The target is a carboxyltransferase domain-containing protein from Actinomycetes.

Target sequence: MGEEAVLLELGSLDDVLLVHRALAAARPDGLVDLVPAARTVLAVTDARGPALAAVGAWLHTTAERVLRPDGGDAIASAAGASDRPEVVIPVRYDGADLLETAALLGMDADGLVARHTGCVWTVAFSGFAPGFAYLVGGAAWPLEVPRLSVPRTAVPAGAVALAGAFGGVYPRSSPGGWRIIGRTDTVLWDTAADPPARLVPGDRVRFVRVTA

Starting nanobody, numbered sequentially along the chain: QVQLVESGGGLVQPGGSLRLSCAASGFSLNSYAVYQIGWFRQAPGQGLEAVAAIIGNGGSLYYADSVKGRFTISRDNSKNTLYLQMNSLRAEDTAVYYCAADLPLGSGPGPMFAYWGQGTLVTVSS

Backbone model:
């Protein structure tokens, strides 16, 4: 038996998922279990695993780092600095969710577009699909955008989208529930390039409105 | 701990069939916390491609155009297992197939498909 556990309480499921991902990436050897739930993450250890106090410190330190009030800036800092040129992505802001998303945020579509194009985005990390980068605007982007209640069965390649504090561009057709505000013809994954992903952690990204 | 474990890959001739399985643990496939779950593949030298997915409570299904009519996604909630039935296989279906889950619950956004299996190789060759 000899199992002991620490329970970390968090403010939302999104916090749980962000913190759990960071914990899983740095999981100490011998940890018995690491279990996310709606508002909690449970870490289980035993006599062979890390000491309970160390597990507790690890949980709290990780949550503090990931969930700072300026979380986008903290996530961007963890991704590292980049000297690479800013990537400019031309966008046609004709996304199916543009009007509703702007309304949820208390503005009109032109207002949302002005905010989106006026922000310098940083690639915090990659995931989901090759070429997909999770973009954060930090303090310059204080907005939170809920995902669709039911995801779309097919999001087209090039869809420019928002969810939570993140921006992103779908590199290929896939299912997805991010709110689609526009589209781009920019190629985000090219196996002939080095690196193949157009956007890598630390890169700066700016969106530019186009009409065609 | 959320885990996804794929099985059922192997060598098959063109025109043949395989069924892939994905055993899920640490969550229930029929939980309202499952936003979507599905199959992705990566062919040699290619990027990752979404193949098929079950959306929400299973009312909607995604299929890539390249697999429509040939592949069927399904789940067995009593076994907590996701399936991909692959029929009329072609050489271009050769890939490592991954099971992936998108498990955010509530109004907030999480990273899409945060949980992945380690993959199972499907080779379609004469």
């Amino acid at each position: 038996m000899g199992e002991e556990a620490v329970l970390l309480e968090l403010g939302s499921l999104d916090d749980v998922l962000l913190v759990h991902r960071a914990l899983a990436a740095a999981r100490p050897d011998g940890l018995v279990d690491l279990v996310p739930a709606a508002r909690t993450v449970l870490a289980v250890t035993d006599a062979r695993g890390p000491a309970l106090a160390a597990v507790g410190a690890w949980l709290h330190t990780t949550a503090e780092r990931v969930l700072r009030p300026d979380g986008g800036d903290a996530i961007a800092s963890a991704a590292g600095a980049s000297d690479r040129p800013e990537v400019v992505i031309p966008v046609r802001y004709d996304g199916a969710d543009l009007l509703e998303t702007a309304a949820l945020l208390g503005m009109d579509a032109d207002g949302l577009v002005a905010r989106h194009t006026g922000c310098v985005w940083t690639v915090a990390f990659s995931g989901f699909a090759p070429g997909f980068a999770y973009l954060v605007g930090g303090a310059a982007w204080p907005l939170e955008v809920p995902r669709l209640s039911v995801p779309r069965t097919a999001v087209p390649a090039g869809a420019v989208a928002l969810a939570g504090a993140f921006g992103g561009v779908y590199p290929r057709s896939s299912p997805g529930g991010w709110r689609i505000i526009g589209r781009t013809d920019t190629v985000l994954w090219d196996t002939a390039a080095d690196p193949p992903a157009r956007l890598v952690p630390g890169d700066r990204v700016r969106f530019v409105r186009v009409t065609a | 701990q959320v885990q996804l474990v794929e099985s059922g890959g192997g060598l098959v001739q063109p025109g043949g069939s395989l069924r892939l399985s994905c055993a899920a643990s640490g969550f229930s496939l029929n939980s309202y916390a499952v936003y979507q779950i599905g199959w992705f593949r990566q062919a040699p030298g290619q990027g990752l491609e979404a193949v098929a997915a079950i959306i929400g409570n299973g009312g909607s299904l995604y299929y890539a155009d390249s697999v429509k009519g040939r592949f069927t996604i399904s789940r067995d909630n009593s076994k907590n297992t996701l399936y991909l039935q692959m029929n009329s296989l072609r050489a271009e279906d050769t890939a490592v197939y991954y099971c992936a889950a998108d498990l955010p619950l509530g109004s907030g956004p999480g990273p899409m498909f945060a949980y992945w299996g380690q993959g199972t190789l499907v080779t379609v060759s004469s």

All structures and binding outcomes here are computed predictions, with no experimental measurements behind them.

Trial 1 makes two replacements in the binder's CDR3, Gly108Tyr and Met112Pro. Gly108 has no consistent partner, whereas Met112 rests against target Phe128, Phe132, Tyr170 and Trp178 and hydrogen-bonds through its backbone to target Tyr134. The predicted effect on binding is an impairment, and the parent sequence stays. The variant cannot be placed reliably on the target. Losing methionine's reach among the aromatic rings is a plausible cause, although the two replacements are not separated.

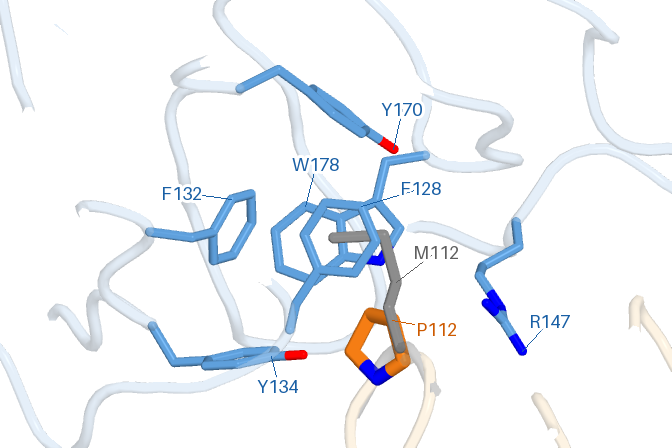
Met112Pro overlaid on the parent pose, with the old side chain gray, the new one orange, and target residues including Phe128, Tyr134 and Trp178 blue. Throughout, dashed lines are the polar contacts of just the one model drawn; some don't hold up in repeat predictions, and the text doesn't count them.

Trial 2 combines Gly110Ala and Pro111Ile in CDR3. Gly110 grazes target Asp14, and Pro111 lies against target Phe125 and Tyr134. The variant is predicted to perform better than the parent sequence and replaces it. Ala110 meets target Ala163 and Phe166 and makes a backbone hydrogen bond to Trp178, while Ile111 keeps both aromatic partners. The backbone of binder Pro109 also gains a hydrogen bond to target Arg147. Together, the replacements may seat the loop more closely on this hydrophobic surface.

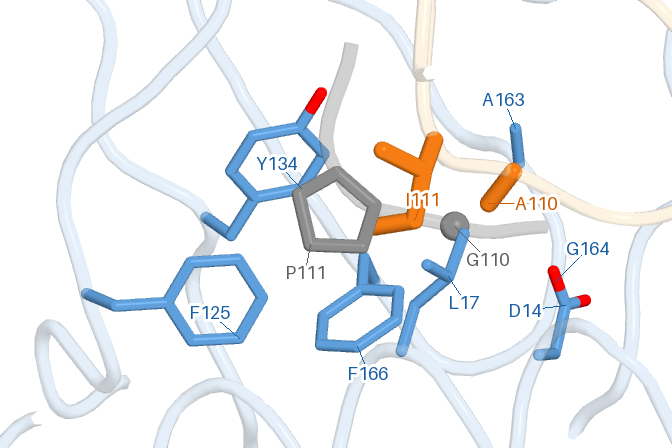
Gly110Ala and Pro111Ile with target Phe125, Tyr134, Ala163 and Phe166.

Trial 3 tests Asp102Ser, at a CDR3 residue that forms a salt bridge with target Arg147. If the binder undergoes this replacement, the complex is expected to form far less readily, so Asp102 stays. No dependable binding geometry emerges. Serine is shorter and uncharged, which suggests that pairing the arginine with a carboxylate helps anchor the interface.

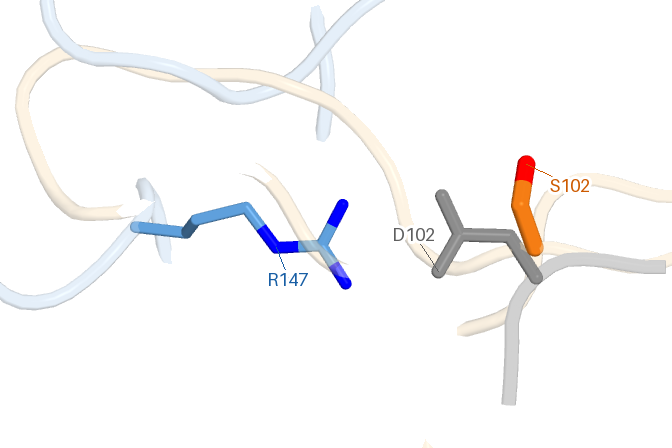
Asp102Ser overlaid on the parent pose beside target Arg147.

Trial 4 introduces Leu103Gly, Leu105Tyr and Ile111Val in CDR3. Leu103 has no lasting target contact, Leu105 touches target Leu13, and Ile111 lies on target Phe125 and Tyr134. With these replacements, predicted affinity decreases sharply, and none is kept. The new contacts are uncertain. Glycine could loosen the loop, tyrosine could crowd its neighbors and valine offers less hydrophobic surface, but their contributions cannot be distinguished.

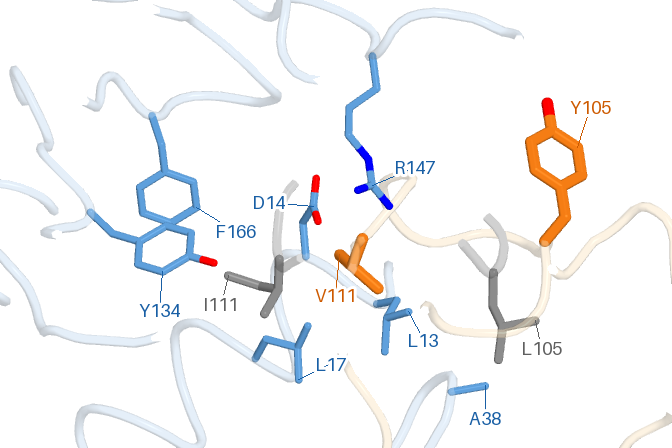
Ile111Val and Leu105Tyr overlaid on the parent pose near target Leu13, Tyr134 and Phe166.

Trial 5 brings together Gly108Asn, Ile111Val and Met112Trp. Gly108 only brushes target Asp14, while Ile111 and Met112 cover the target's aromatic patch. With all three in place, modelled binding is weaker than for the parent sequence, which is retained. The variant has no reliable pose. A rigid indole may fit poorly where flexible methionine lay, though either other replacement could contribute.

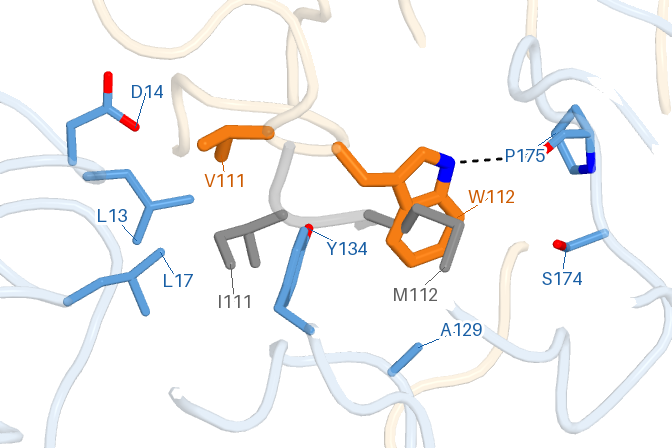
Met112Trp and Ile111Val with target residues including Leu13, Tyr134 and Pro175.

Trial 6 pairs Tyr35Arg in CDR1 with Ser107Tyr in CDR3. Tyr35 sits against target Arg147, Pro151 and Gly177 and hydrogen-bonds to the backbone of Leu148; Ser107 grazes target Asp14. Versus the parent sequence, the pair is predicted to bind far worse and is dropped. Its placement is unresolved. One possible reason is that arginine removes a well-fitted ring while bringing positive charge close to target Arg147.

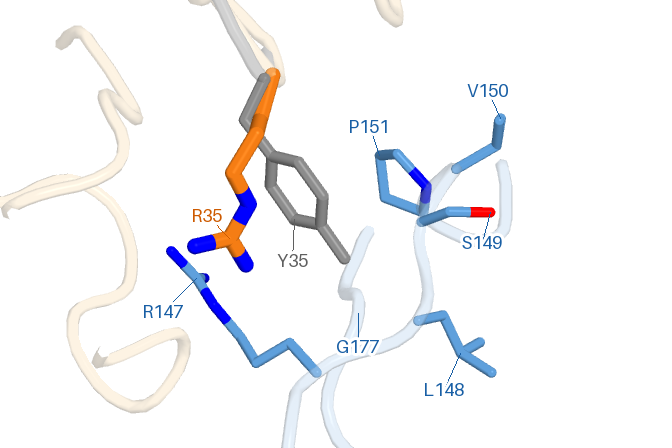
Tyr35Arg overlaid on the parent pose with target Arg147, Leu148, Pro151 and Gly177.

Trial 7 makes Tyr35Asp and Pro109Trp. Both original residues engage target Arg147, Tyr35 by packing and Pro109 through a backbone hydrogen bond. The computed effect on binding is a large impairment, leaving the parent sequence unchanged. No new contacts can be assigned with confidence. Aspartate complements the arginine's charge but probably cannot reproduce tyrosine's broad contact, and the bulky tryptophan may carry its own cost.

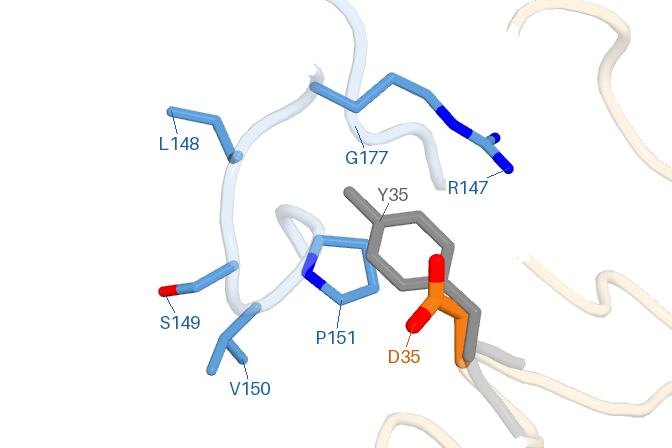
Tyr35Asp overlaid on the parent pose with target Arg147, Leu148, Pro151 and Gly177.

Trial 8 applies Leu105Asn, Ile111Arg and Tyr115Trp in CDR3. Leu105 contacts target Leu13, Ile111 contacts target Phe125 and Tyr134, and Tyr115 has no regular partner. Against the target, this variant is predicted to perform far worse than the parent sequence and is set aside. It adopts no well-defined pose. Putting polar or charged groups at two hydrophobic contacts may be responsible, since they are costly to remove from water.

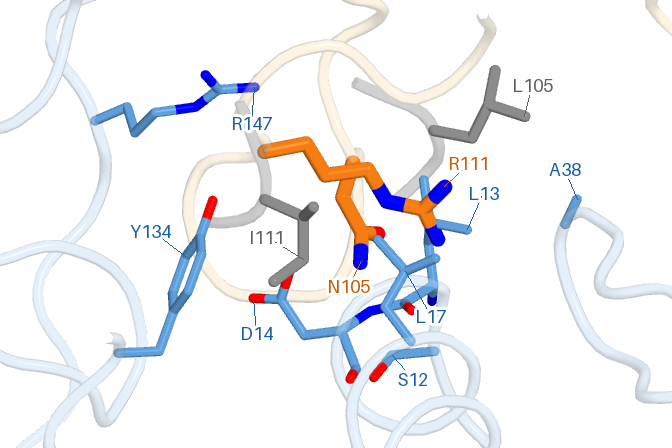
Ile111Arg and Leu105Asn overlaid on the parent pose near target Leu13, Tyr134 and Arg147.

Trial 9 tests Met112Pro alone, at the residue lying among target Phe128, Phe132, Tyr170 and Trp178. After this replacement, the complex is expected to form much less readily, and methionine stays. The bound geometry is uncertain, but the loss now traces to one position. Proline has little reach, restricts the backbone and lacks an amide hydrogen, so it could disturb both the packing and the hydrogen bond to target Tyr134.

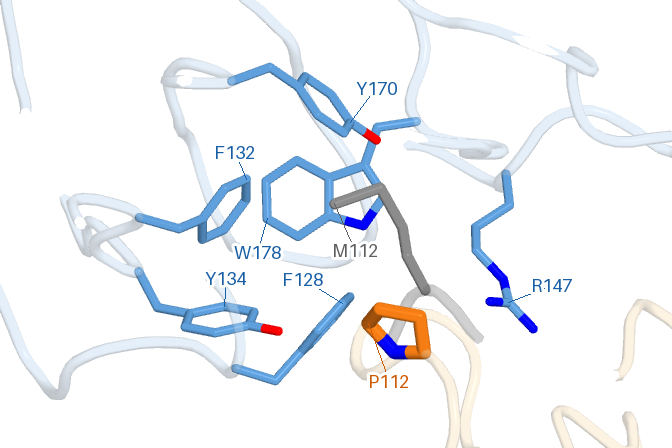
Met112Pro with target Phe128, Phe132, Tyr134, Tyr170 and Trp178.

Trial 10 combines Ile55Val in CDR2 with Ser107Pro and Gly108Tyr in CDR3. Ile55 rests on target Pro151, and the other two skim target Asp14. With these replacements, affinity is predicted to increase, and all three enter the parent sequence. The binder shifts on the target: Val55 meets target Pro151, Thr153 and Pro175, Tyr108 reaches target Ala38, and Pro107 has no persistent contact. A less flexible CDR3 and a closer CDR2 fit could both help, but no replacement can be credited alone.

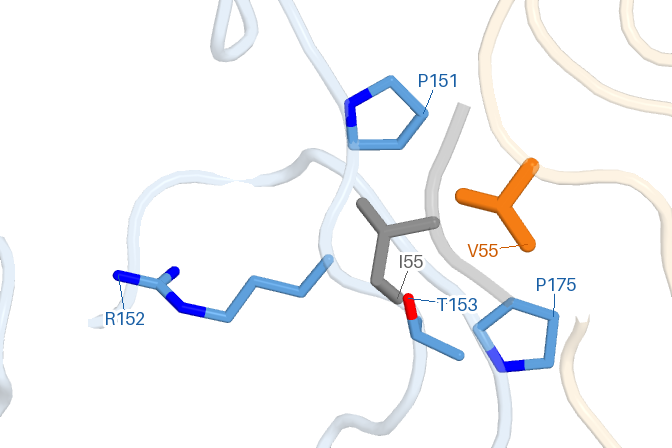
Ile55Val with target Pro151, Arg152, Thr153 and Pro175.

Trial 11 makes Ala53Val in CDR2, where alanine only just reaches target Pro175. With valine in place, modelled binding is stronger, and the variant becomes the parent sequence. Val53 packs against Pro175, although binder Ser60 loses its contact with target Thr153. The two added methyl groups probably fill space beside the nonpolar proline ring.

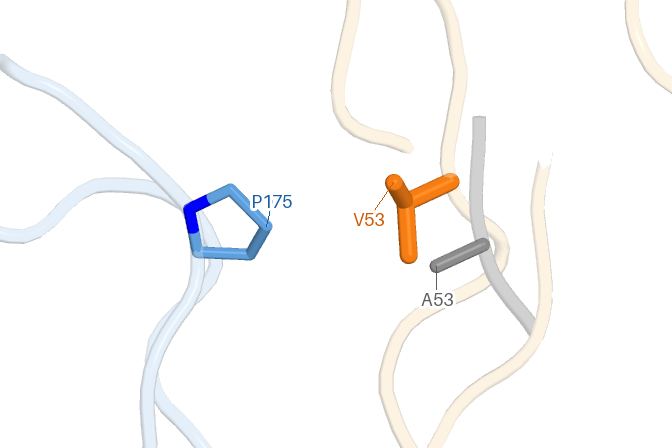
Ala53Val beside target Pro175.

Trial 12 tests Ala110Pro. Ala110 touches target Ala163 and hydrogen-bonds through its backbone to target Trp178. Versus the parent sequence, the variant is predicted to bind worse and is not adopted. Pro110 keeps both interactions and adds target Gly164 and Phe166, so the contacts do not explain the result. A second proline directly after binder Pro109 may constrain the loop unfavorably.

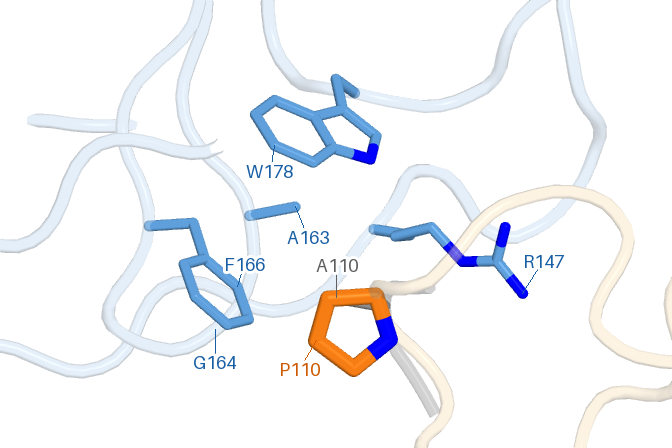
Ala110Pro with target Ala163, Gly164, Phe166 and Trp178, the parent overlaid on the variant's pose.

Trial 13 applies Met112Pro to the updated parent sequence, where methionine still has its aromatic partners and its backbone bond to target Tyr134. The predicted effect is a severe impairment of binding, and Met112 remains. Pro112 touches target Phe128, Tyr134 and Trp178 but loses Phe132, Tyr170 and the hydrogen bond. This supports the inference that both side-chain reach and backbone bonding matter here.

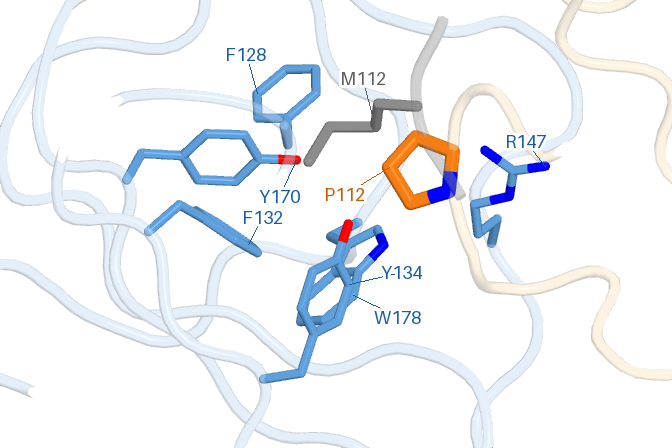
Met112Pro among target Phe128, Phe132, Tyr134, Tyr170 and Trp178.

Trial 14 introduces Leu105Asn, Ala110Pro and Met112Pro. Leu105 now has no stable target contact, Ala110 engages target Ala163 and Trp178, and Met112 occupies the aromatic patch. The variant is computed to perform far worse than the parent sequence and is discarded. Asn105 gains no partner, Pro110 touches target Arg147 and Ala163, and Pro112 touches only target Phe128 and Tyr134. The hydrogen bonds to target Trp178 and Tyr134 both disappear. Given trial 13, Met112Pro may be enough to account for the decline.

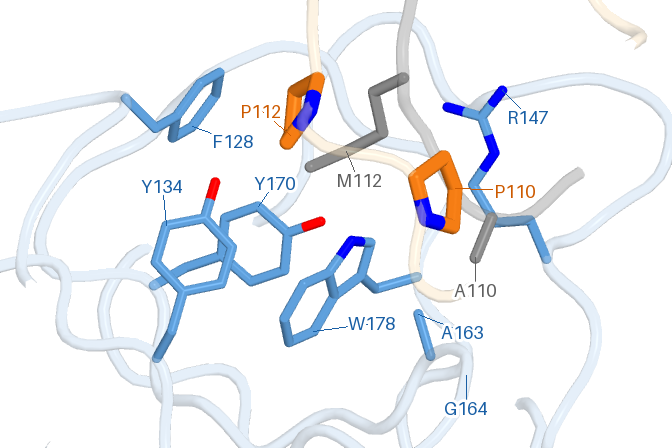
Met112Pro and Ala110Pro with target Phe128, Tyr134, Arg147 and Ala163.

Trial 15 makes just Ala110Pro and Met112Pro, at the residues whose backbones bond to target Trp178 and Tyr134, respectively. If the binder takes both, the complex is expected to form far less readily, so the parent sequence stands. In an altered pose, Pro110 meets target Ala163 and Phe166 and retains its hydrogen bond, while Pro112 loses its own and contacts only target Phe128 and Tyr134. Preserving the interactions at position 110 apparently cannot offset the loss of methionine.

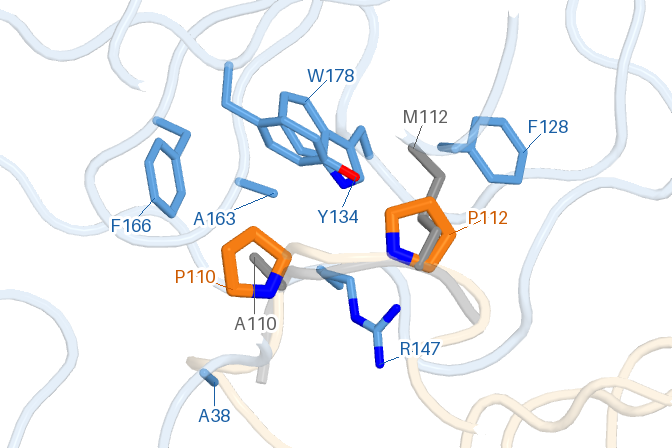
Ala110Pro and Met112Pro with target Phe128, Tyr134, Ala163 and Phe166, the parent overlaid on the variant's pose.

Trial 16 pairs Pro109Tyr with Ala110Pro. The backbone of Pro109 bonds to target Arg147, and Ala110 engages target Ala163 and Trp178. With this pair, predicted affinity increases, and both replacements are kept. Tyr109 and Pro110 preserve those interactions, and Pro110 adds target Phe166. Binder Pro107 gains a backbone-to-backbone hydrogen bond with target Arg147, and binder Tyr108 now lies against target Glu144 and Val145. Comparison with trial 12 indicates that Pro109Tyr helps when position 110 is proline. Because Tyr109 adds no packing of its own, it may work by removing the consecutive prolines and letting the loop settle differently.

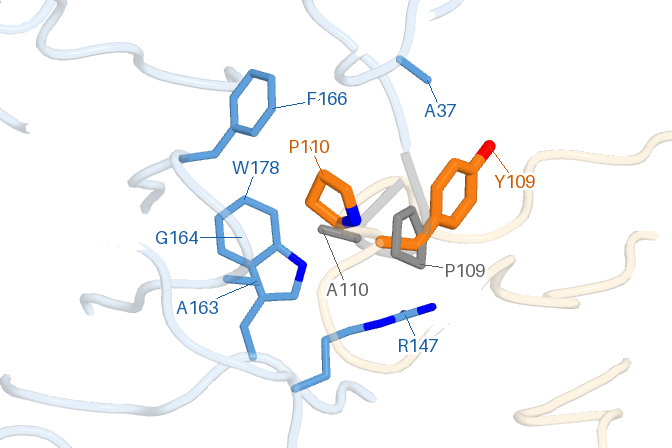
Pro109Tyr and Ala110Pro with target Arg147, Ala163, Phe166 and Trp178, the parent overlaid on the variant's pose.

The trial 16 variant is the best overall and is predicted to bind far better than the starting nanobody, with a confidently modelled interface. It differs from the start by Ala53Val, Ile55Val, Ser107Pro, Gly108Tyr, Pro109Tyr, Gly110Pro and Pro111Ile.

Final sequence: QVQLVESGGGLVQPGGSLRLSCAASGFSLNSYAVYQIGWFRQAPGQGLEAVAVIVGNGGSLYYADSVKGRFTISRDNSKNTLYLQMNSLRAEDTAVYYCAADLPLGPYYPIMFAYWGQGTLVTVSS

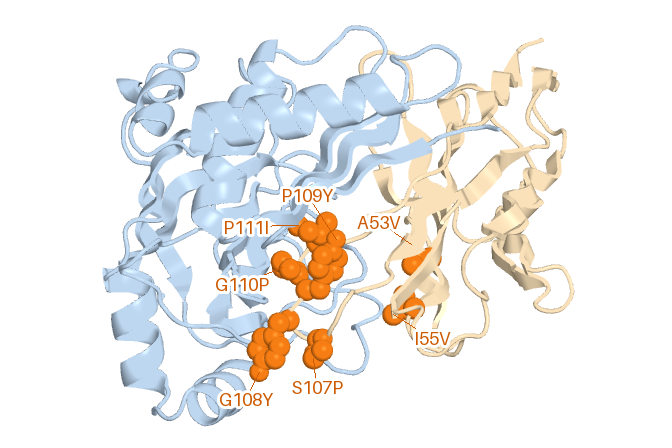
The whole final complex, with the target pale blue, the binder pale orange and side chains that differ from the start as orange spheres.

The predictions favor a binder that lays hydrophobic CDR3 residues across the target's aromatic surface. Position 112 suits a long, flexible methionine that reaches target Phe128, Phe132, Tyr170 and Trp178 while its backbone bonds to Tyr134. Beside it, binder Ile111 covers target Ala37, Phe125 and Tyr134, and binder Phe113 meets target Phe128. Position 110 suits a compact nonpolar residue against target Ala163, with proline favored after Tyr109 but not after Pro109.

Around target Arg147, the favored binder supplies a carboxylate at 102, a tyrosine at 35 and backbone hydrogen bonds from 107 and 109, with Tyr108 lying along target Glu144 to Pro146. In CDR2, small branched valines at 53 and 55 join Tyr62 in covering target Pro151, Thr153 and Pro175. The clearest things to avoid are proline at 112 and loss of the salt bridge at 102. Charged residues at 35 or 111, valine at 111 and tryptophan at 112 also appear unfavorable, although each is tested only alongside other replacements.